User: A phenylalanine on a loop, beside a strand methionine and isoleucine, marks this site on a TriTu family immunity protein from Bacillales. How does the nanobody meet it?

Target: MLTLLKEWLSQNEKKLEGLGIKLDDLTYSVEGSPDPSLSVDHVSDSSMGRITVWSSKKIDIEVIDFNTGDTKLYEQKEITDDFPNFDLLLENYVKNMQ

Starting nanobody: QVQLQESGGGLVQAGGSLRLSCAASGNLYNGLFIGWYRQAPGKEREFVAAITRRGSTIYADSVKGRFTISRDNAKNTVYLQMNSLKPEDTAVYYCASRSPSYWGQGTQVTVSS

Structure prediction before any mutation:
Amino acid sequence: MLTLLKEWLSQNEKKLEGLGIKLDDLTYSVEGSPDPSLSVDHVSDSSMGRITVWSSKKIDIEVIDFNTGDTKLYEQKEITDDFPNFDLLLENYVKNMQ
Amino acid sequence: QVQLQESGGGLVQAGGSLRLSCAASGNLYNGLFIGWYRQAPGKEREFVAAITRRGSTIYADSVKGRFTISRDNAKNTVYLQMNSLKPEDTAVYYCASRSPSYWGQGTQVTVSS
């Protein structure tokens, strides 16, 4: 799960930058965590975003609007597929980060 | 137990400077970002500036080049240095933390002409 998200980020970096969405931070859970996670922060002119995935196939997505300070998007999901389509999973994230 | 505390507001002449401080509890300080917002009488609250955990900064167009947001991680404090102040900058300035979401009580900034 974590490696799949990181691969998607690498493959989509130029697309996201072309939309004004820049990578700000990558944070892995501590070594030895019972449910390892990867958290990814993005920044745009309008918004701050975070994607978190867990090895247990959970995903959290959050986007906050800088102008209002309000949450634009908040999703918590369980992923049923071992090889999820991140283009679909993150479609609303990318839309709200613009 | 959980707090954001603004300070540093006051009266200043046009062209002058002020430095606002936002002292935050540890969980608010390490949220997704800390931002400054302002509200003038009869107007909607507007964004001023934000700083992320990694120190990336975002500014409203109206303050770019005049205001600088910064953070001191040893003191869990975010600063807004406001230079070249104009009467249009007169407002109550609010500090906000996100994830978790929390707003301060505000500090008045008045810029006289």
């Amino acid at each position: 799960m974590l490696t799949l998200l990181k691969e998607w980020l690498s493959q989509n970096e130029k697309k996201l930058e072309g939309l004004g969405i820049k990578l700000d931070d990558l944070t892995y859970s501590v070594e030895g965590s019972p449910d390892p996670s990867l958290s990814v922060d993005h920044v745009s002119d309008s918004s701050m975003g975070r994607i978190t995935v867990w090895s247990s196939k959970k995903i959290d997505i959050e986007v906050i609007d800088f102008n209002t300070g309000d949450t634009k998007l908040y999703e918590q999901k369980e992923i049923t597929d071992d090889f999820p389509n991140f283009d679909l999973l993150l479609e609303n994230y990318v839309k709200n980060m613009q | 137990q959980v707090q954001l505390q603004e300070s540093g507001g006051g009266l200043v002449q046009a062209g002058g400077s002020l430095r606002l401080s936002c002292a935050a509890s540890g969980n608010l300080y390490n949220g997704l970002f800390i931002g400054w917002y302002r509200q003038a009488p009869g107007k909607e609250r507007e964004f001023v500036a934000a700083i992320t955990r990694r120190g990336s900064t975002i500014y409203a167009d109206s303050v770019k080049g005049r205001f600088t947001i910064s953070r001191d991680n040893a003191k869990n404090t975010v600063y807004l240095q406001m230079n070249s102040l104009k009467p249009e900058d007169t407002a109550v300035y609010y500090c906000a933390s996100r994830s978790p979401s929390y707003w301060g009580q505000g500090t008045q900034v008045t810029v006289s002409s």

Model: All structures and outcomes here are computed rather than measured, so real binding may differ. With each chain numbered sequentially, not by an antibody scheme, that phenylalanine is the target's F66, surrounded by the nanobody's F33, F47, A50 and I58. In CDR1, L32 and F33 cover target M48 and I64, while CDR2 faces the acidic target pair D24 and D25. Each candidate is made from and compared with the template, the best design so far.

User: What do T52→P, R98→I and S99→G do?

Model: Together they are predicted to weaken binding. Proline in CDR2 lacks the hydroxyl of T52, which hydrogen-bonds to target D24, and isoleucine in CDR3 cannot reproduce R98's bond to the backbone of target G69. The candidate has no reliable pose, so its new contacts are unknown.

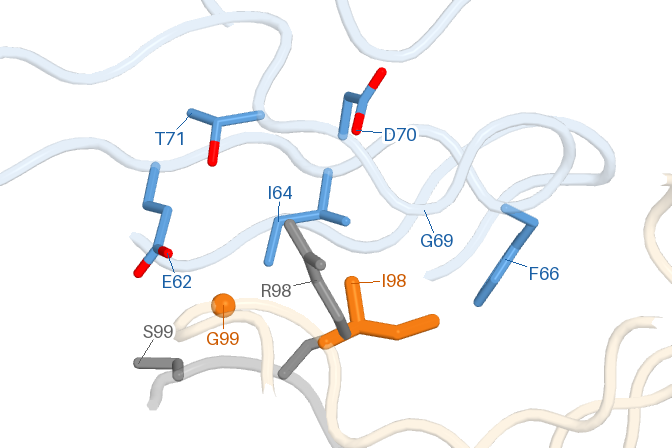
R98→I and S99→G are laid onto the template's pose near target E62, I64 and G69, with old side chains gray, new ones orange and target residues blue. Dashes in these pictures mark polar contacts in a single prediction; the text follows the consensus of the predictions, so the two can differ.

User: And A50→N, R53→H and S99→T?

Model: These are expected to hurt badly. The nanobody's A50 rests against target F66, where a polar amide may fit poorly. R53 lies near target R50, and S99 grazes target E62, but their replacements cannot be placed with confidence.

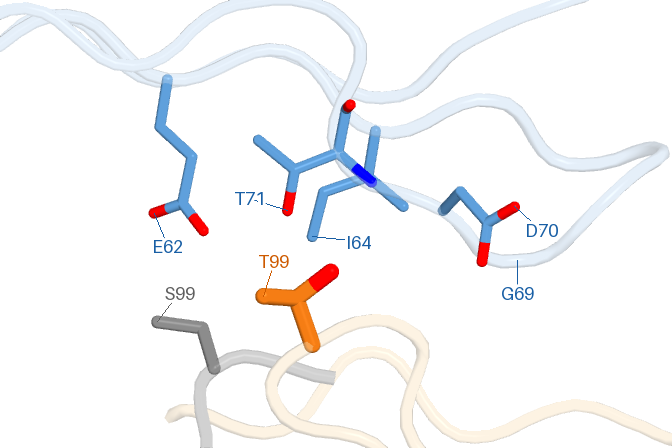
S99→T is laid onto the template's pose near target E62 and I64.

User: What about L32→N, R53→K and R98→L?

Model: The combination is predicted to be deleterious. Asparagine may be a poor substitute for leucine against target M48, R50 and I64, and L98 has no side-chain donor for target G69. The modelled pose is too uncertain to confirm either idea.

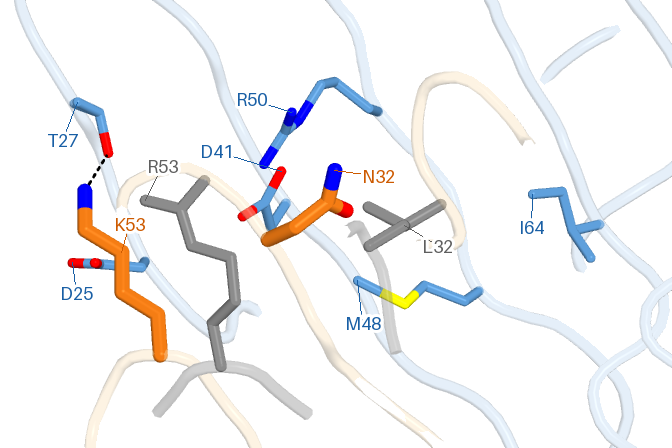
L32→N and R53→K appear with target D25, M48, R50 and I64.

User: How do F33→L, R54→H and R98→Y fare?

Model: They are predicted to weaken binding greatly. They remove a ring lying against target M48, I64 and F66, an arginine paired with target D25, and another bonded to target G69. No dependable pose shows what the new residues do.

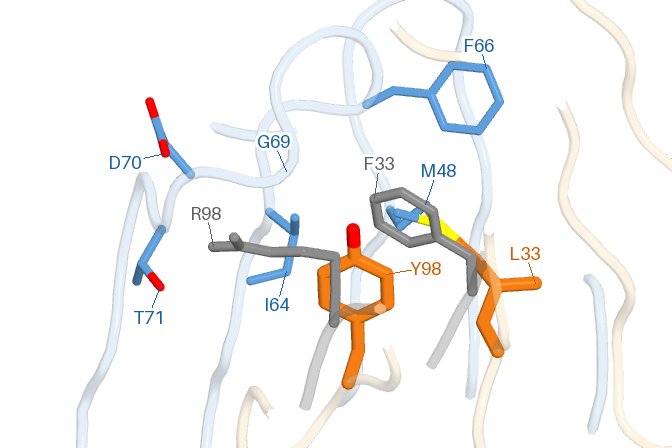
R98→Y and F33→L are shown with target M48, I64, F66 and G69.

User: What does R98→M do?

Model: It is predicted to strengthen binding, and this candidate becomes the template. Methionine still touches target G69 but gives up arginine's hydrogen bond there and its contact with target I64. Framework Y37 also leaves G69. A flexible, uncharged chain may suit this edge, though the lost contacts do not explain the gain.

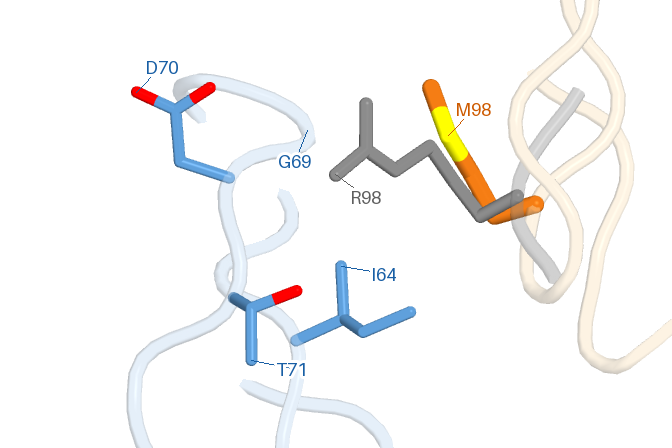
R98→M is shown beside target I64 and G69.

User: What happens with L32→S, F33→P and A50→F?

Model: Much weaker binding is predicted. S32 only brushes target R50, and P33 keeps target M48 while losing I64 and F66. The larger F50 reaches target M48 as well as F66, but apparently cannot replace the hydrophobic cover that CDR1 supplies.

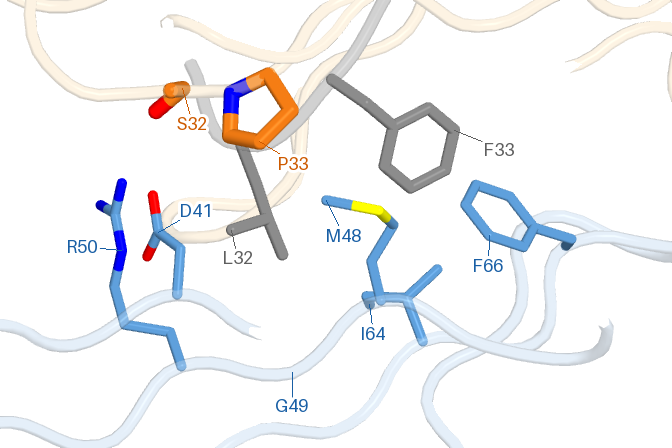
F33→P and L32→S appear with target M48, R50, I64 and F66.

User: And F33→Y, R53→E and S99→M?

Model: This set is expected to be strongly deleterious. In the current template, R53 forms a salt bridge with target D25 and S99 hydrogen-bonds to target E62, and both links disappear. The pose shifts, with M99 lying across target M48, G49, R50 and I64, while Y33 keeps only M48. Glutamate may also be unwelcome beside the target's aspartates.

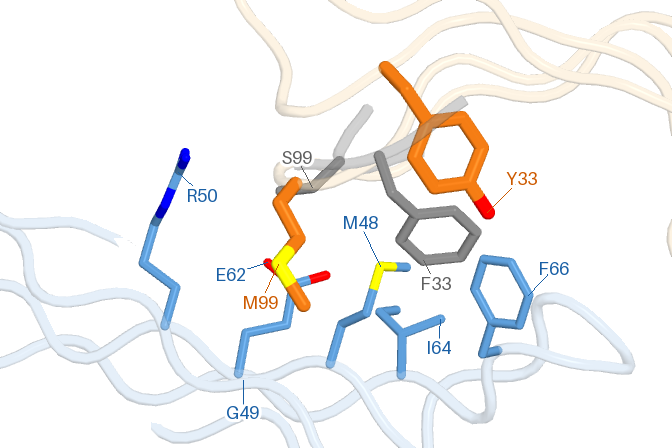
S99→M and F33→Y are drawn with target M48, R50, E62, I64 and F66.

User: What about S56→T?

Model: It is predicted to be neutral, so the template stays. Both side chains offer a hydroxyl from CDR2, and the hydrogen bond to target D24 persists. M98 gains contact with target I64 without evident benefit.

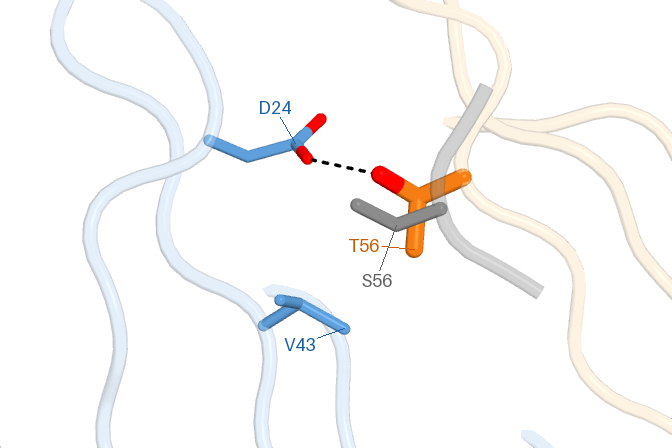
S56→T is shown with target D24 and V43.

User: And I34→M?

Model: Little change is expected, and the template is unaltered. Neither side chain at this CDR1 position makes steady contact with the target.

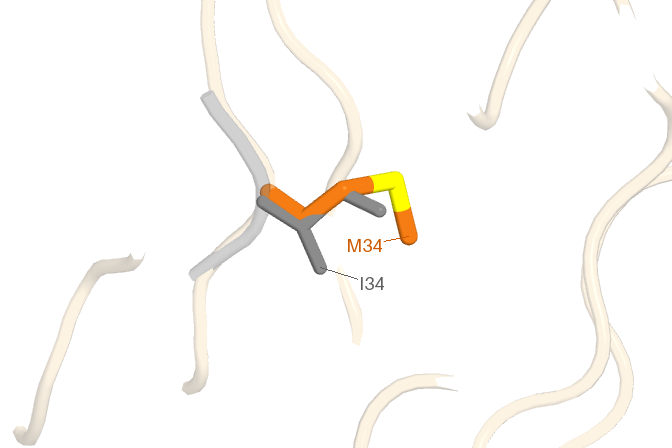
I34→M is shown with no target residue near enough to draw.

User: How about F33→W, R53→P and S99→N?

Model: These are predicted to weaken binding sharply. In a shifted pose, W33 touches target M48 but not I64 or F66, and P53 loses the salt bridge to target D25. N99 meets target R50 and E62, which seemingly fails to compensate. Tryptophan may be too bulky, though its effect is not isolated.

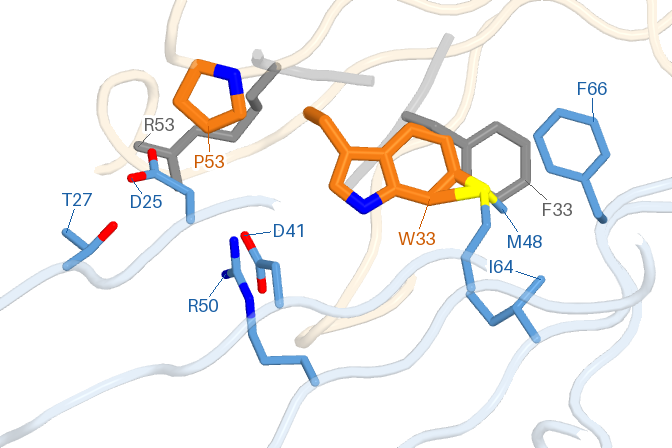
F33→W and R53→P appear with target D25, M48, I64 and F66.

User: What do G31→A, T52→P and R54→G do?

Model: They are expected to help greatly, and all three enter the template. P52 trades threonine's hydrogen bond to target D24 for added contact with target V43. G54 gives up the salt bridge to target D25 but makes a backbone hydrogen bond to D24. In CDR1, A31 only grazes target R50, while N30 gains a backbone bond to it and L32 spreads onto target D41 and G49.

Rigid proline and flexible glycine may let CDR2 settle more closely, though no single substitution can take the credit. T52→P also belongs to the first candidate, so a losing set need not condemn each member.

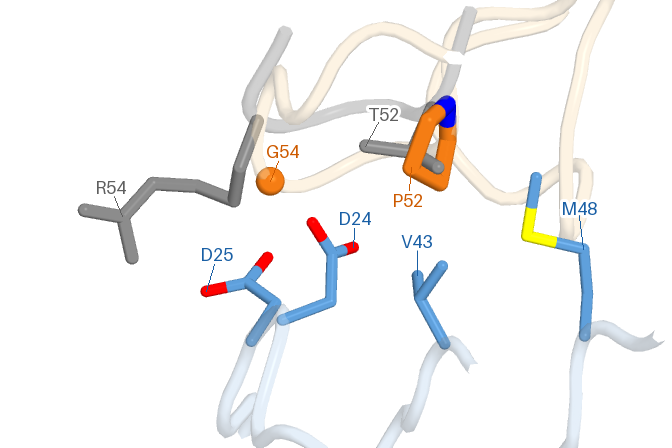
T52→P and R54→G are shown with target D24, D25, V43 and M48.

User: What about A31→G, G54→S and G55→T?

Model: A large loss of binding is predicted. G31 makes a backbone bond to target R50 as N30 loses its own, S54 adds a hydrogen bond to target D24, and T55 has no steady partner. These contacts hardly explain the loss. Perhaps the CDR2 turn needs backbone angles that glycine adopts most easily.

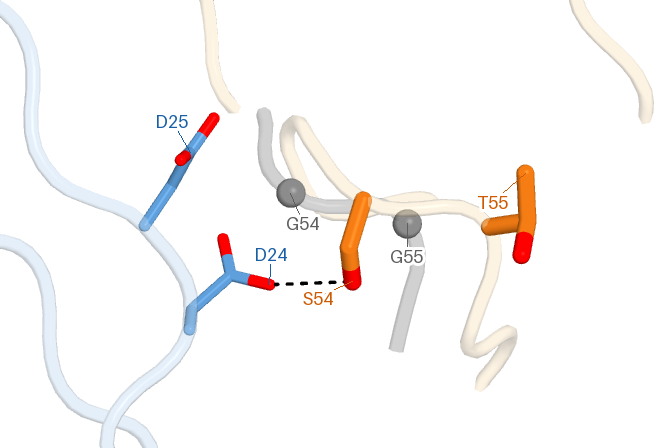
G54→S and G55→T appear beside target D24 and D25.

User: And N30→G, G55→L and S99→H?

Model: They are expected to hurt. G30 and H99 preserve the bonds to target R50 and E62, and L55 adds a backbone bond to target D24. L32 slips off target D41, but the contacts otherwise offer little explanation.

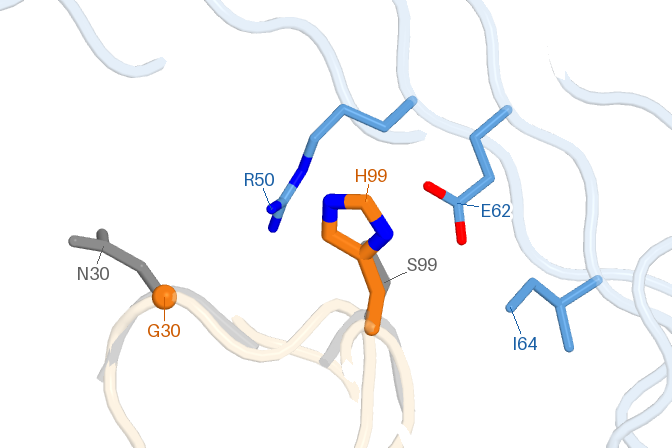
S99→H and N30→G are drawn with target R50, E62 and I64.

User: What does T57→L do?

Model: It is predicted to be neutral and is not carried forward. This CDR2 position has no steady target contact with either residue. Nearby R53 loses a salt bridge to target D41, suggesting that this link is dispensable.

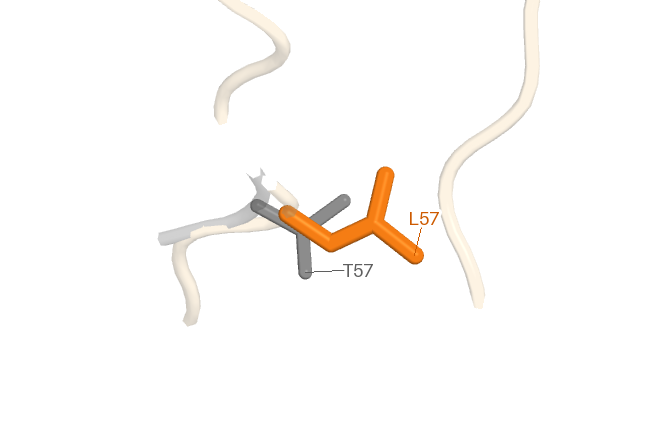
T57→L is shown with no target residue in drawing range.

User: And G54→K?

Model: This substitution is predicted to weaken binding. Lysine keeps the backbone bond to target D24 and adds a salt bridge to target D25, yet L32 loses target I64 and I58 loses target V43. An attractive charge pair may thus cost more in hydrophobic fit than it returns.

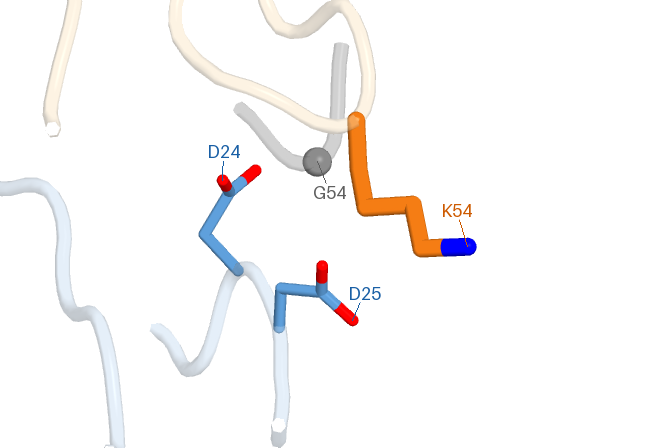
G54→K appears with target D24 and D25.

User: How do I34→M, R53→K and S56→T fare?

Model: They are predicted to be beneficial, and the template takes all three. K53 retains arginine's salt bridge to target D25 and hydrogen bond to target T27. It drops the bridge to target D41, but also the close approach to the positive target R50. M34 stays off the interface, and T56 now only skims target D24. Since those two look neutral alone on an earlier template, reduced repulsion at position 53 is a plausible but unproven cause.

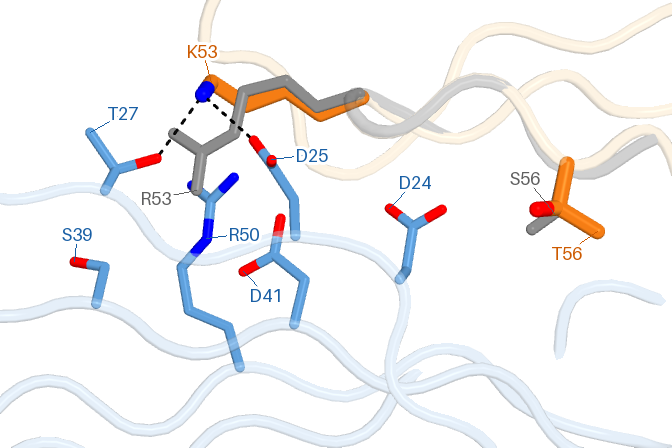
R53→K and S56→T are shown with target D24, D25, T27, D41 and R50.

User: What about L32→Y, F33→Y and S99→L?

Model: They are expected to hurt severely. The pose shifts, with Y32 moving toward target D24 and V43, P52 losing its contacts there, and Y33 leaving target I64. L99 exchanges serine's hydrogen bond for much of the surface L32 covers in the template. As with M99, a hydrophobic residue here may compete with CDR1 for the same patch.

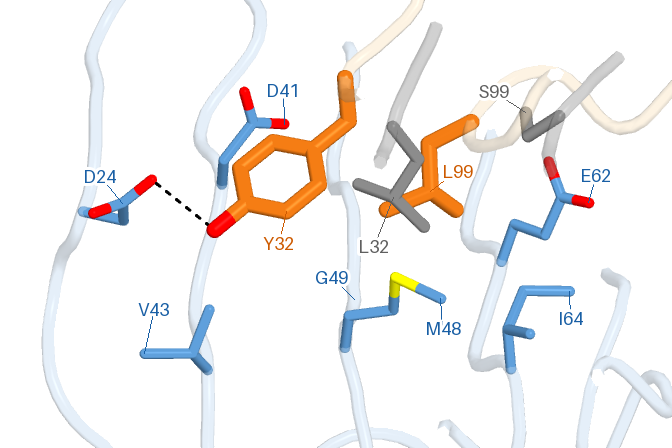
L32→Y and S99→L appear with target D24, V43, M48, E62 and I64.

User: And F33→Y, S99→G and P100→L?

Model: Weaker binding is predicted. Y33 keeps phenylalanine's partners, but G99 loses the hydrogen bond to target E62, and CDR3 position 100 remains without steady contact. L32 leaves target D41 and G49 for E62, and P52 leaves target V43. The missing bond and altered packing may both contribute.

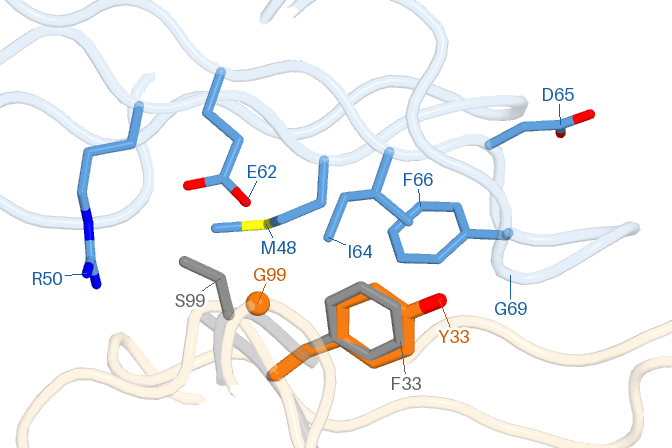
F33→Y and S99→G are drawn with target M48, E62, I64 and F66.

User: What does G54→Y do?

Model: It is predicted to be strongly deleterious. Tyrosine keeps the backbone bond to target D24 and leans on target D25, but P52 loses target V43 and K53 loses its bond to target T27. As with lysine, a side chain here seems to disturb how the surrounding residues sit.

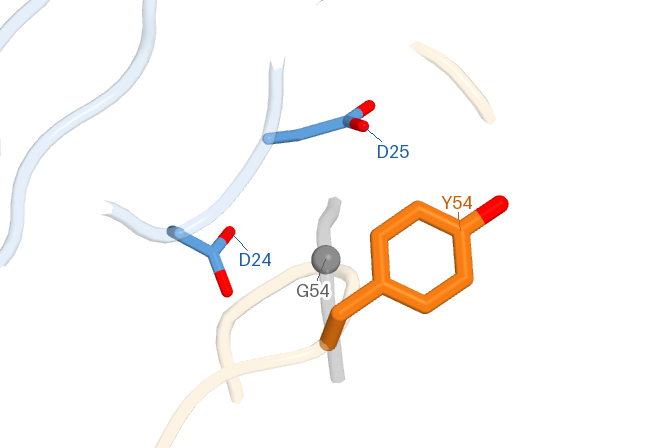
G54→Y is shown beside target D24 and D25.

User: Which design comes out best overall?

Model: It is the template carrying G31→A, I34→M, T52→P, R53→K, R54→G, S56→T and R98→M. Its interface is confidently modelled, and it is predicted to bind far better than the start.

Final nanobody: QVQLQESGGGLVQAGGSLRLSCAASGNLYNALFMGWYRQAPGKEREFVAAIPKGGTTIYADSVKGRFTISRDNAKNTVYLQMNSLKPEDTAVYYCASMSPSYWGQGTQVTVSS

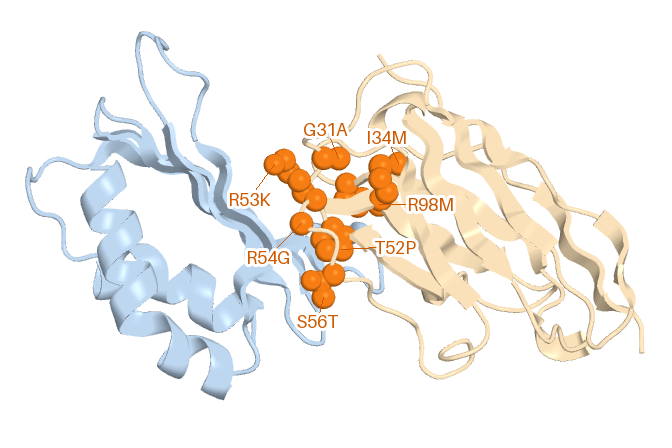
The whole final complex shows the target in pale blue and the nanobody in pale orange, with side chains that differ from the start as orange spheres.

User: What does this target want from a binder?

Model: The predictions favor close hydrophobic cover of target M48, I64 and F66, supplied by L32 and F33, with F47 and I58 flanking F66 and Y37 bonding to its backbone. At the edge by target G69, they prefer methionine to arginine at position 98.

Along the target's acidic strand, they favor a CDR2 with P52 against target V43 and M48, K53 reaching target D25 and T27, and G54 bonding through the backbone to target D24. Hydrogen bonds from N30 to target R50 and from the small, polar S99 to target E62 complete the interface. Positions 34, 56 and 57 tolerate the substitutions tried.

Single substitutions argue most clearly against a large side chain at position 54, even one that adds a salt bridge. With less certainty, because these changes come in groups, the predictions also disfavor replacing L32 or F33, losing the positive charge at 53, or putting a large hydrophobic residue at 99.